# Reading a Basic Groove: Edits to a 66-Residue Minibinder

Start with one arginine. It sits on a strand of the target, and four binder residues crowd around it: two touch it closely and two pair with its charge. Around it lie more arginines and lysines, so this is a strongly basic site with a few greasy patches.

The target is a YlxR domain-containing protein from an unclassified Candidatus Arthromitus. Nothing here has been tested at the bench: the structures and the rankings alike are computed.

Target sequence: MKAKGILIRKCIGCNERKNKNELIRICRTTSNSVEIDLTYKMEGRGAYICNNNLTCLNDSIKFNKISRALKVEIPSEIVTELQKRIDKF

Starting binder: MILLVIVDGIRMRVFFDENEILIGIRSPDNQIVANEIFDYLKKHGDTFDNVLDYFERFPNYSTRIL

A model of the two together, with the target as the first chain:
Amino acid sequence: MKAKGILIRKCIGCNERKNKNELIRICRTTSNSVEIDLTYKMEGRGAYICNNNLTCLNDSIKFNKISRALKVEIPSEIVTELQKRIDKF
Amino acid sequence: MILLVIVDGIRMRVFFDENEILIGIRSPDNQIVANEIFDYLKKHGDTFDNVLDYFERFPNYSTRIL
Repeated sequence: MKAKGILIRKCIGCNERKNKNELIRICRTTSNSVEIDLTYKMEGRGAYICNNNLTCLNDSIKFNKISRALKVEIPSEIVTELQKRIDKF
Repeated sequence: MILLVIVDGIRMRVFFDENEILIGIRSPDNQIVANEIFDYLKKHGDTFDNVLDYFERFPNYSTRIL
């Protein structure tokens, strides 16, 4: 049988449930690095944000939601990369 | 809420509280494996989304909300 999964995740910015393809996954890896997970398969603690709405990212930064969700401080380089990816949508 | 999971032939019922936090895993096939997964998830990501992400990394997973 083919694998079946639940494709809905919650954006930490707006708290809306959306299909994973509308979201960016941010992952705290098992080596404690913070990375943008374009595969949705990286091992580690994850958090999701809308991939097409800078408001969700800005709210997440303003209220420290990414660091709280991952239980690690998010590097500024990752914040900058997220801004670039979402801004290009 | 209860998530039904099958991974590598092991059936598991995964229990969440009202805040979508993991509170238990039971397996009719292998409770030792279920306990090991529970301990791992409590330490490394016990929200509903993190639990789904964990199980979806297995090649032949199946997940369904009961």

That arginine is the target's Arg9. In the starting design, binder helix 2 lies across it: Asp49 and Leu52 pack against it, while Asp53 and Glu56 form salt bridges with it. Asp53 also reaches the target's Arg25 and Tyr48, and Glu56 reaches Lys20. At the edges, binder Glu20 pairs with Lys10 and Arg17, Tyr40 hydrogen-bonds to Glu43, and Tyr61 rests on Ala3 and Gly5. This is the first working design, and each trial is compared with the working design of its moment.

## Trial 1: Tyr40 to Arg, Lys43 to Asp, Asn50 to His

The first two edits sit on binder helix 1, the third on helix 2. Together they rank lower, so the working design stays. Arg40 loses the hydrogen bond to the target's Glu43, and position 43 loses its backbone hydrogen bond to Arg45. His50 still packs on Arg45 but gives up the side-chain bond that Asn50 makes to the backbone of Gly46. New bonds from His44's backbone to Arg45 and from Thr63 to the backbone of Ile6 don't make up the difference. The lost polar contacts probably matter, though the trial can't say which edit costs most.

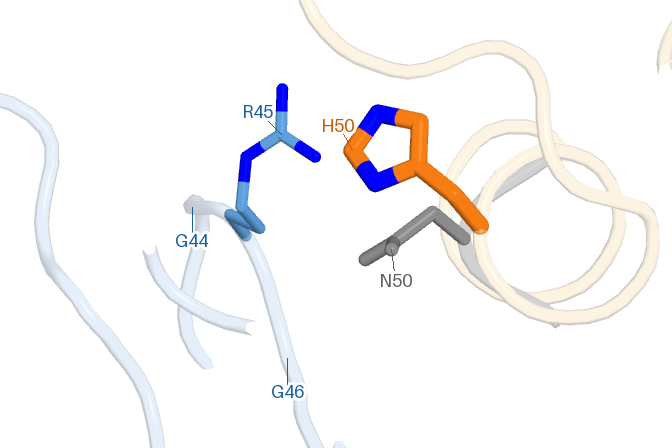
Asn50 to His, with the old side chain in gray, the new one in orange and the target's Gly44, Arg45 and Gly46 in blue. Throughout, dashed lines are the polar contacts of just the one model drawn; the text counts only contacts that most of the models share.

## Trial 2: Asp53 to Glu, Arg57 to Met, Tyr61 to Trp

Two edits on helix 2 and one on strand 4 give a design that ranks far lower. The working design is unchanged. The prediction no longer settles on a trustworthy placement, so there are no new contacts to read. What was at stake is clear: Asp53 holds Arg9 and Arg25 and bonds to Tyr48, Arg57 packs on Lys41 and Glu43, and Tyr61 covers Ala3 and Gly5. Glutamate keeps the charge of aspartate but is longer, which may not suit this spot. With three edits at once, that remains a guess.

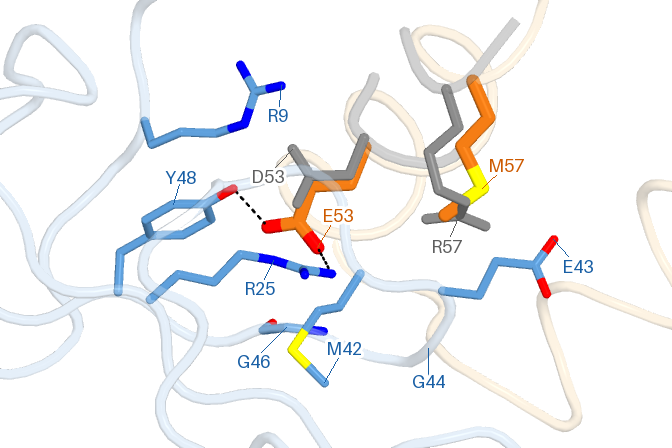
Asp53 to Glu and Arg57 to Met, shown with target residues including Arg9, Arg25, Glu43 and Tyr48.

## Trial 3: Leu52 to Glu, Glu56 to Trp, Tyr61 to Val

This set ranks far lower and is dropped. Again the binder has no reliable position on the target. In the working design, Leu52 packs on Ile6 and Arg9, while Glu56 pairs with Arg9 and Lys20 and bonds to the backbone of Ile6. Tryptophan carries no charge to offer those two basic residues, a likely part of the loss. The other two edits may share the blame.

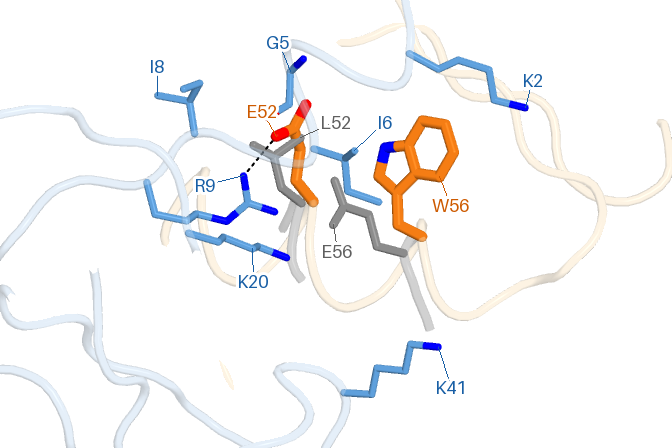
Glu56 to Trp and Leu52 to Glu, shown with target residues including Ile6, Arg9, Lys20 and Lys41.

## Trial 4: Leu3 to Ile, Tyr40 to Ile, Leu52 to Pro, Arg57 to His

Four edits, spread from strand 1 to helix 2, rank lower, and the working design holds its place. Much of the interface survives. Pro52 still packs on Ile6 and Arg9, His57 still packs on Lys41 and Glu43 and adds a bond to the backbone of Lys41, and Ile3 now packs on the target's Ile6. Against that, Asp53 no longer packs on Tyr48, Tyr61 comes away from Gly5, and Ile40 touches nothing steadily. Isoleucine has no polar group to replace tyrosine's bond to Glu43, which may explain some of the drop.

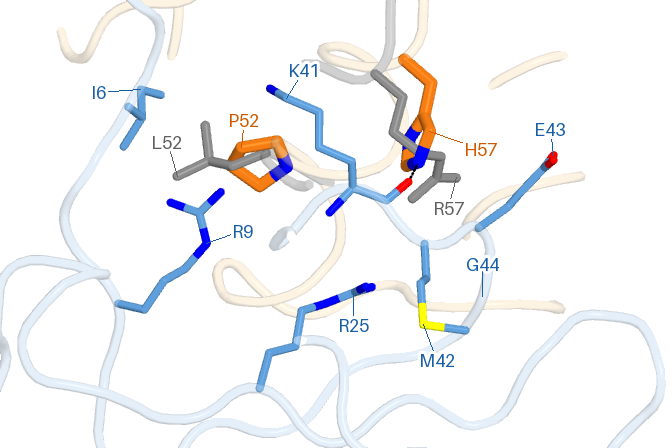
Arg57 to His and Leu52 to Pro, shown with target residues including Ile6, Arg9, Lys41 and Glu43.

## Trial 5: Leu52 to Phe

One edit, in the middle of helix 2. It ranks far lower, and Leu52 stays. Because nothing else changes, the result belongs to this position. Leucine packs on the target's Ile6 and Arg9; with phenylalanine there, the predicted placement falls apart. Both side chains are greasy, so the likeliest problem is size: the ring is bulkier than this tight spot seems to allow.

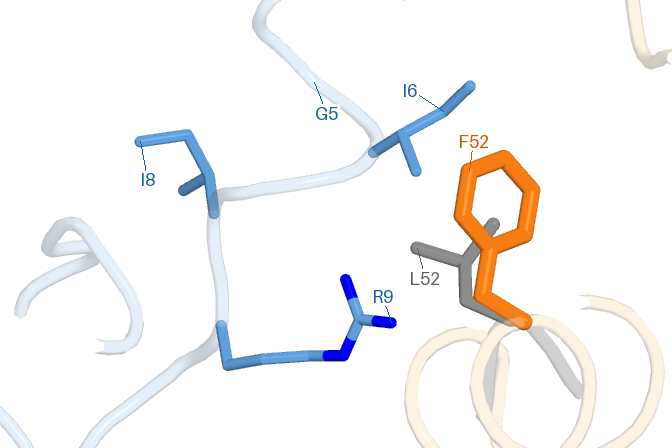
Leu52 to Phe, shown with the target's Gly5, Ile6, Ile8 and Arg9.

## Trial 6: Glu56 to Arg

Another lone edit, one helical turn further along. The design ranks far lower, and Glu56 is kept. Here the chemistry is easy to read. Glu56 pairs with the target's Arg9 and Lys20, and arginine puts a positive charge where those two positive residues need a negative one. Repulsion is the probable reason that no dependable pose remains.

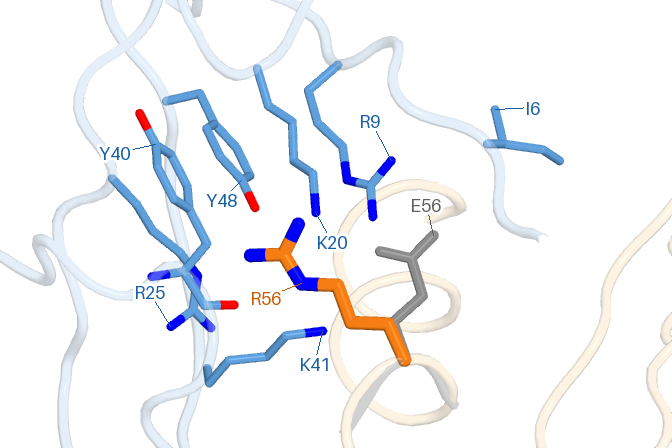
Glu56 to Arg, with the variant laid onto the earlier design's pose and target residues including Arg9, Lys20 and Lys41.

## Trial 7: Gly45 to Ser

This edit sits in the loop after binder helix 1. It ranks level with the working design and is not carried forward. Gly45 only grazes the target's Arg45, and Ser45 does little more, brushing Gly44 and Arg45. Nearby, the backbone bond to Arg45 passes from Lys43 to His44, and Thr63 gains a bond to the backbone of Ile6. A small side chain at the rim, with little contact before or after, plausibly changes little.

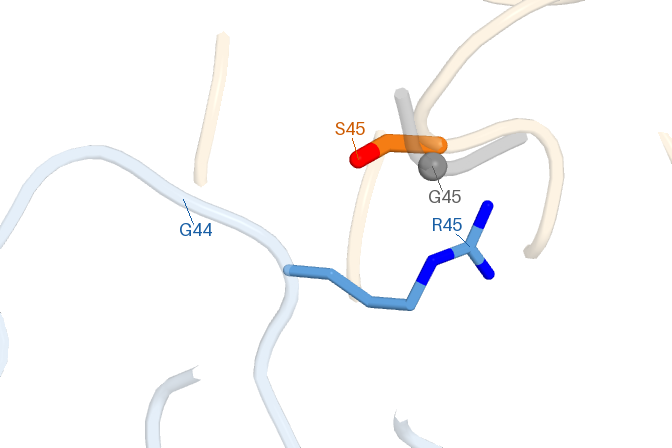
Gly45 to Ser, shown with the target's Gly44 and Arg45.

## Trial 8: Glu20 to Leu, Tyr40 to Leu, Asp49 to Leu, Leu52 to Asn

Three polar residues turn greasy and one greasy residue turns polar. The result ranks far lower, and all four edits are set aside. No convincing pose comes back. In the working design, Glu20 pairs with Lys10 and Arg17, and Asp49 packs on Arg9 and bonds to the backbone of Lys10. Leucine can't answer those basic residues with charge, which likely hurts, but four simultaneous edits leave the shares unknown.

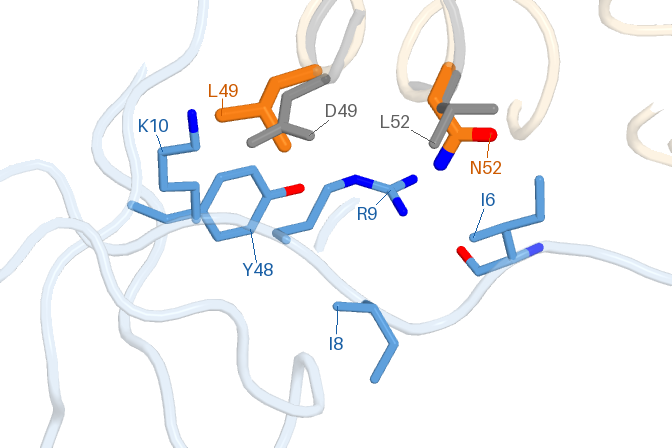
Asp49 to Leu and Leu52 to Asn, with the variant laid onto the earlier design's pose and target residues including Ile6, Arg9 and Lys10.

## Trial 9: Asp53 to Tyr, Glu56 to Tyr, Ser62 to Asn

Two neighboring acids on helix 2 become tyrosines, and a strand 4 serine becomes asparagine. This ranks far lower; the working design continues. The modelled complex loses its definition. Ser62 has no steady contact to lose, whereas Asp53 and Glu56 together pair with Arg9, Arg25 and Lys20. Tyrosine can hydrogen-bond but brings no negative charge, so the loss of both acids is the natural suspect.

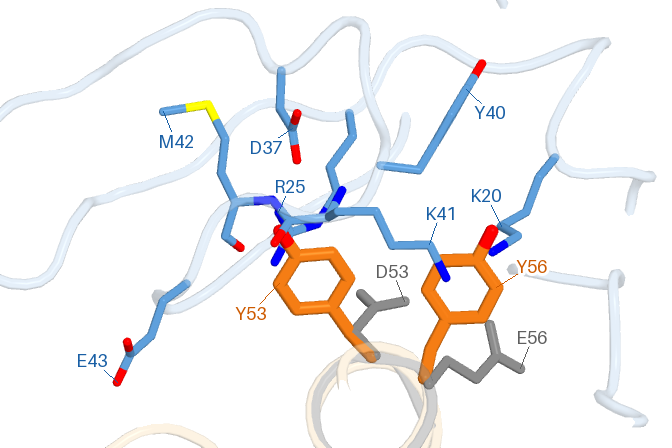
Glu56 to Tyr and Asp53 to Tyr, with the variant laid onto the earlier design's pose and target residues including Lys20, Arg25 and Lys41.

## Trial 10: Asp53 to Ile, Glu56 to Gln, Tyr61 to Arg

The same two acids are edited, along with Tyr61 on strand 4. The trial ranks far lower, and nothing is carried over. Once more the prediction finds no firm seat for the binder. Glutamine is close to glutamate in size but neutral, so it can't form the salt bridges to Arg9 and Lys20. Isoleucine removes Asp53's charge as well, and arginine adds a positive one beside an already basic surface. Missing negative charge is the simplest inference, though not a proven one.

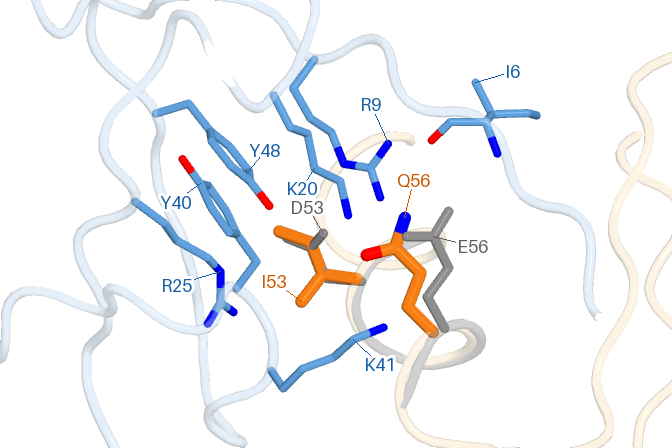
Asp53 to Ile and Glu56 to Gln, with the variant laid onto the earlier design's pose and target residues including Arg9, Lys20 and Arg25.

## Trial 11: Asp49 to Phe, Leu52 to Val, Glu56 to Gln

All three edits fall on the face of helix 2 that meets Arg9. They rank far lower, and the working design remains. The pose is again too uncertain to read. Two acids disappear from a basic patch, and Leu52, which packs on Ile6 and Arg9, shrinks to valine. The charge loss probably contributes, but this trial can't separate it from the change in packing.

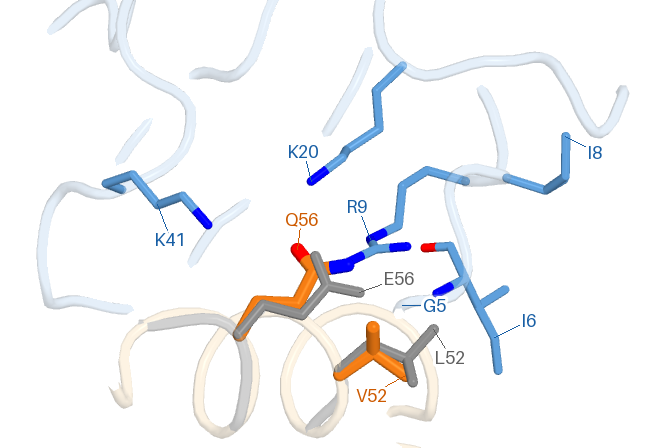
Glu56 to Gln and Leu52 to Val, with the variant laid onto the earlier design's pose and target residues including Ile6, Arg9 and Lys20.

## Trial 12: Asn50 to Asp

A single edit on helix 2, nearly the same size but now charged. It ranks higher, and Asp50 joins the working design. Asp50 keeps the side-chain bond to the backbone of Gly46, though it no longer packs on Arg45. Close by, binder Asp46 now forms a salt bridge with Arg45, and Thr63 bonds to the backbone of Ile6; the backbone bond from Lys43 to Arg45 is lost. An extra negative charge near Arg45 plausibly suits this corner.

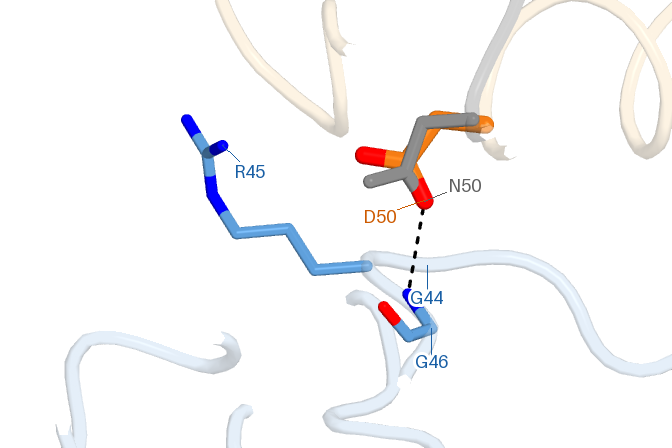
Asn50 to Asp, shown with the target's Gly44, Arg45 and Gly46.

## Trial 13: Val7 to Leu, Asn30 to Ser, His44 to Tyr

Here the edits touch strand 1, a loop and helix 1. The set ranks higher, and all three go into the working design. Positions 7 and 30 have no steady contact with the target before or after. Tyr44 keeps what His44 had: packing on Thr30 and a backbone-to-backbone hydrogen bond with Arg45. The one gain is Asp50 packing on Arg45. Tyrosine's larger ring may cover Thr30 better, but the contacts hardly explain the improvement.

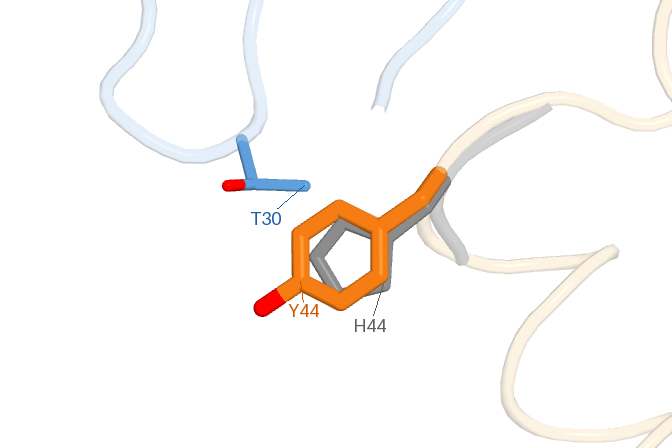
His44 to Tyr, shown with the target's Thr30.

## Trial 14: Leu7 to Ala, Asp46 to Asn, Asp53 to Pro

Three edits, two of them at acids facing the target. The design ranks far lower, and the edits go no further. The predicted placement is lost. Asp46 has been pairing with Arg45, and Asp53 with Arg9 and Arg25; neither asparagine nor proline carries a charge. That is a reasonable explanation, with Leu7 to Ala as an unresolved extra.

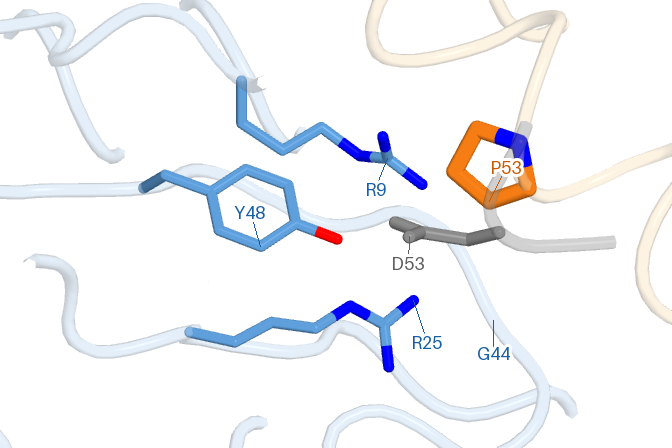
Asp53 to Pro, shown with the target's Arg9, Arg25, Gly44 and Tyr48.

## Trial 15: Ile6 to Tyr

This is the binder's own Ile6, on strand 1, not the target's. The edit ranks level, and the working design keeps isoleucine. Neither side chain makes steady contact with the target, and no other contact shifts. Away from the interface, a change in size and polarity appears to be tolerated.

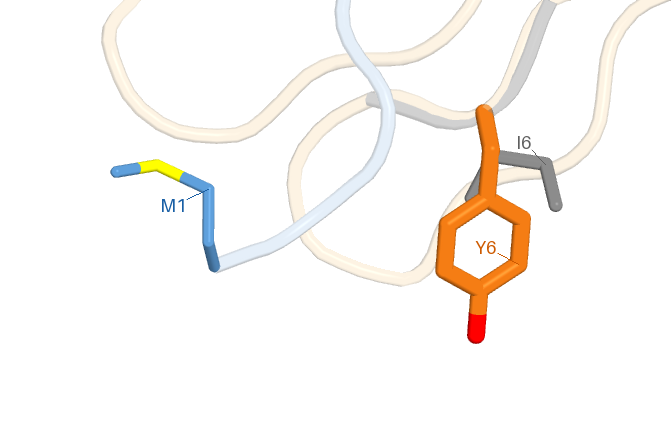
Ile6 to Tyr on the binder, shown with the target's Met1.

## Trial 16: Leu7 to Phe, Asp8 to Gly, Glu20 to Ile

One edit on strand 1 and two in loops. They rank far lower, and the working design stands. This time the binder moves to a different pose. Ile20 has lost the salt bridges to Lys10 and Arg17, as an uncharged residue must. Tyr40 swaps its bond to Glu43 for one to the backbone of Gly44, Tyr44 loses its backbone pairing with Arg45, and Asp50 stops packing there. Losing Glu20's charge may help to free the binder, but the other two edits could also be involved.

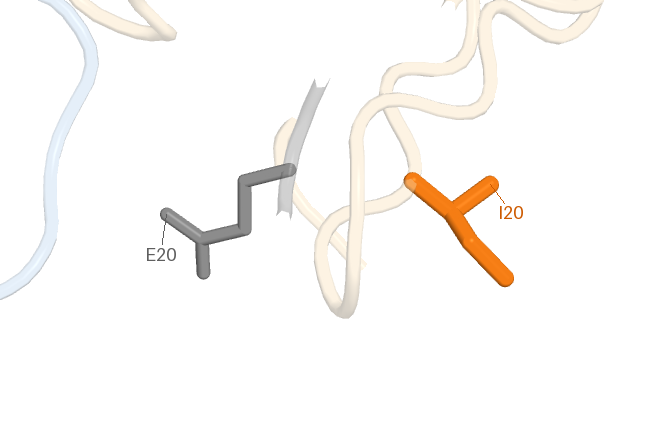
Glu20 to Ile, with the old binder laid onto the new pose and no target residue close enough to be drawn.

## Trial 17: Leu3 to Met, Glu56 to Lys, Pro59 to Asp

Helix 2 is edited again at Glu56, with companions on strand 1 and in a loop. The trial ranks far lower and leaves the working design as it was. No pose can be trusted. Leu3 barely meets Ile6 and Pro59 touches nothing steadily, while Glu56 pairs with Arg9 and Lys20. Lysine sets like charge against like, the probable main problem.

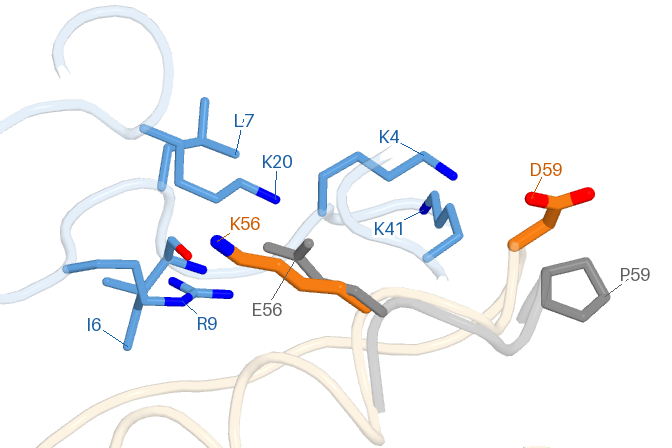
Glu56 to Lys and Pro59 to Asp, with the variant laid onto the earlier design's pose and target residues including Lys4, Arg9 and Lys20.

## Trial 18: Tyr40 to Trp, Phe48 to Leu, Pro59 to Glu, Leu66 to Gln

Four edits run from helix 1 to the end of the chain. The set ranks higher, and all four enter the working design. Trp40 gives up tyrosine's hydrogen bond to Glu43 and packs on Thr30 and Glu43 instead. Leu48 skims Arg17 just as Phe48 did, Glu59 lightly meets Ala3, and Gln66 has no steady contact. The broad aromatic surface of tryptophan may be what helps, though the four edits are never separated.

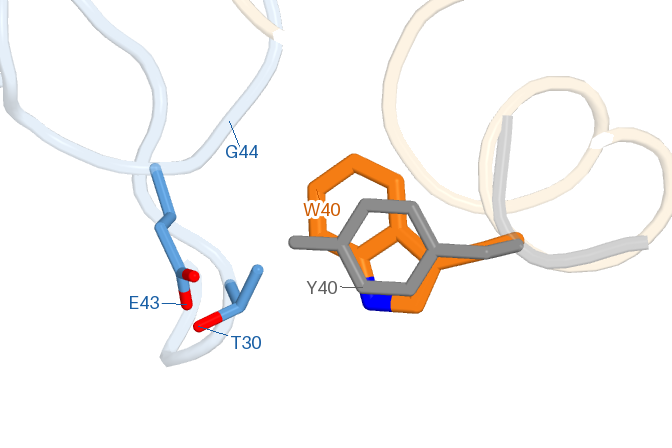
Tyr40 to Trp, shown with the target's Thr30, Glu43 and Gly44.

## Trial 19: Met12 to Leu, Leu48 to Glu, Asp50 to Asn, Thr63 to Ile

One of these edits returns position 50 to its original asparagine. The set ranks far lower and is not carried forward. Some contacts look attractive: Glu48 forms a salt bridge with Arg17, and Ile63 packs on the target's Ile6. But Thr63's bonds to Lys4 and Ile6 vanish, as do Asp46's salt bridge with Arg45, Tyr44's backbone pairing and Trp40's packing on Thr30. Asn50 keeps its bond to Gly46 but not its packing on Arg45. Less negative charge near Arg45 may loosen that corner, but the bundle hides the cause.

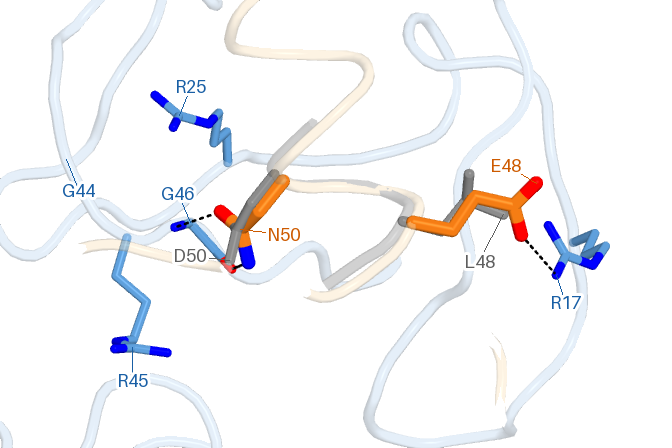
Asp50 to Asn and Leu48 to Glu, shown with target residues including Arg17, Arg25 and Arg45.

## The Design That Remains

The overall best is the working design from trial 18, which ranks far higher than the start. It carries Leu7, Ser30, Trp40, Tyr44, Leu48, Asp50, Glu59 and Gln66.

Final binder: MILLVILDGIRMRVFFDENEILIGIRSPDSQIVANEIFDWLKKYGDTLDDVLDYFERFENYSTRIQ

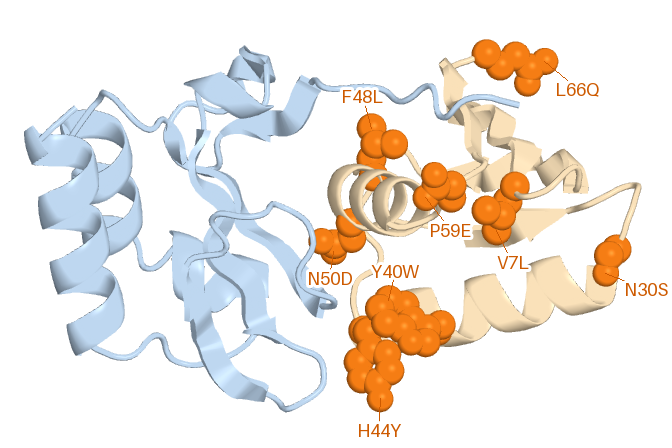
The whole final complex, with the target in pale blue, the binder in pale orange and the side chains that differ from the start as orange spheres.

## What This Target Wants from a Binder

The predictions favor negative charge along helix 2. Glu56, facing Arg9 and Lys20, has the clearest case: arginine alone ruins the modelled complex, and every bundle that replaces this glutamate ranks far lower. Asp53, facing Arg9 and Arg25, also looks worth keeping, as do Asp49 and Glu20, though they are only ever edited in company. Near Arg45, aspartate at 50 is supported by a lone edit, and Asp46 adds a salt bridge.

Between those acids, position 52 wants a leucine that fits against Ile6 and Arg9. Phenylalanine alone is too much there, and no other replacement tried ranks well, even when proline keeps the contacts.

On helix 1, the predictions favor aromatic side chains near Thr30: tryptophan at 40 and tyrosine at 44, both with the doubt that comes from bundled edits. On strand 4, Tyr61 over Ala3, Lys4 and Gly5, and Thr63 bonding to Lys4 and Ile6, are sensible to leave alone.

What to avoid is positive charge opposite Arg9 and Lys20, neutral stand-ins for the central acids, and extra bulk at 52. And a new salt bridge, like the one from Glu48 to Arg17, is no guarantee of a better design if the contacts around it give way.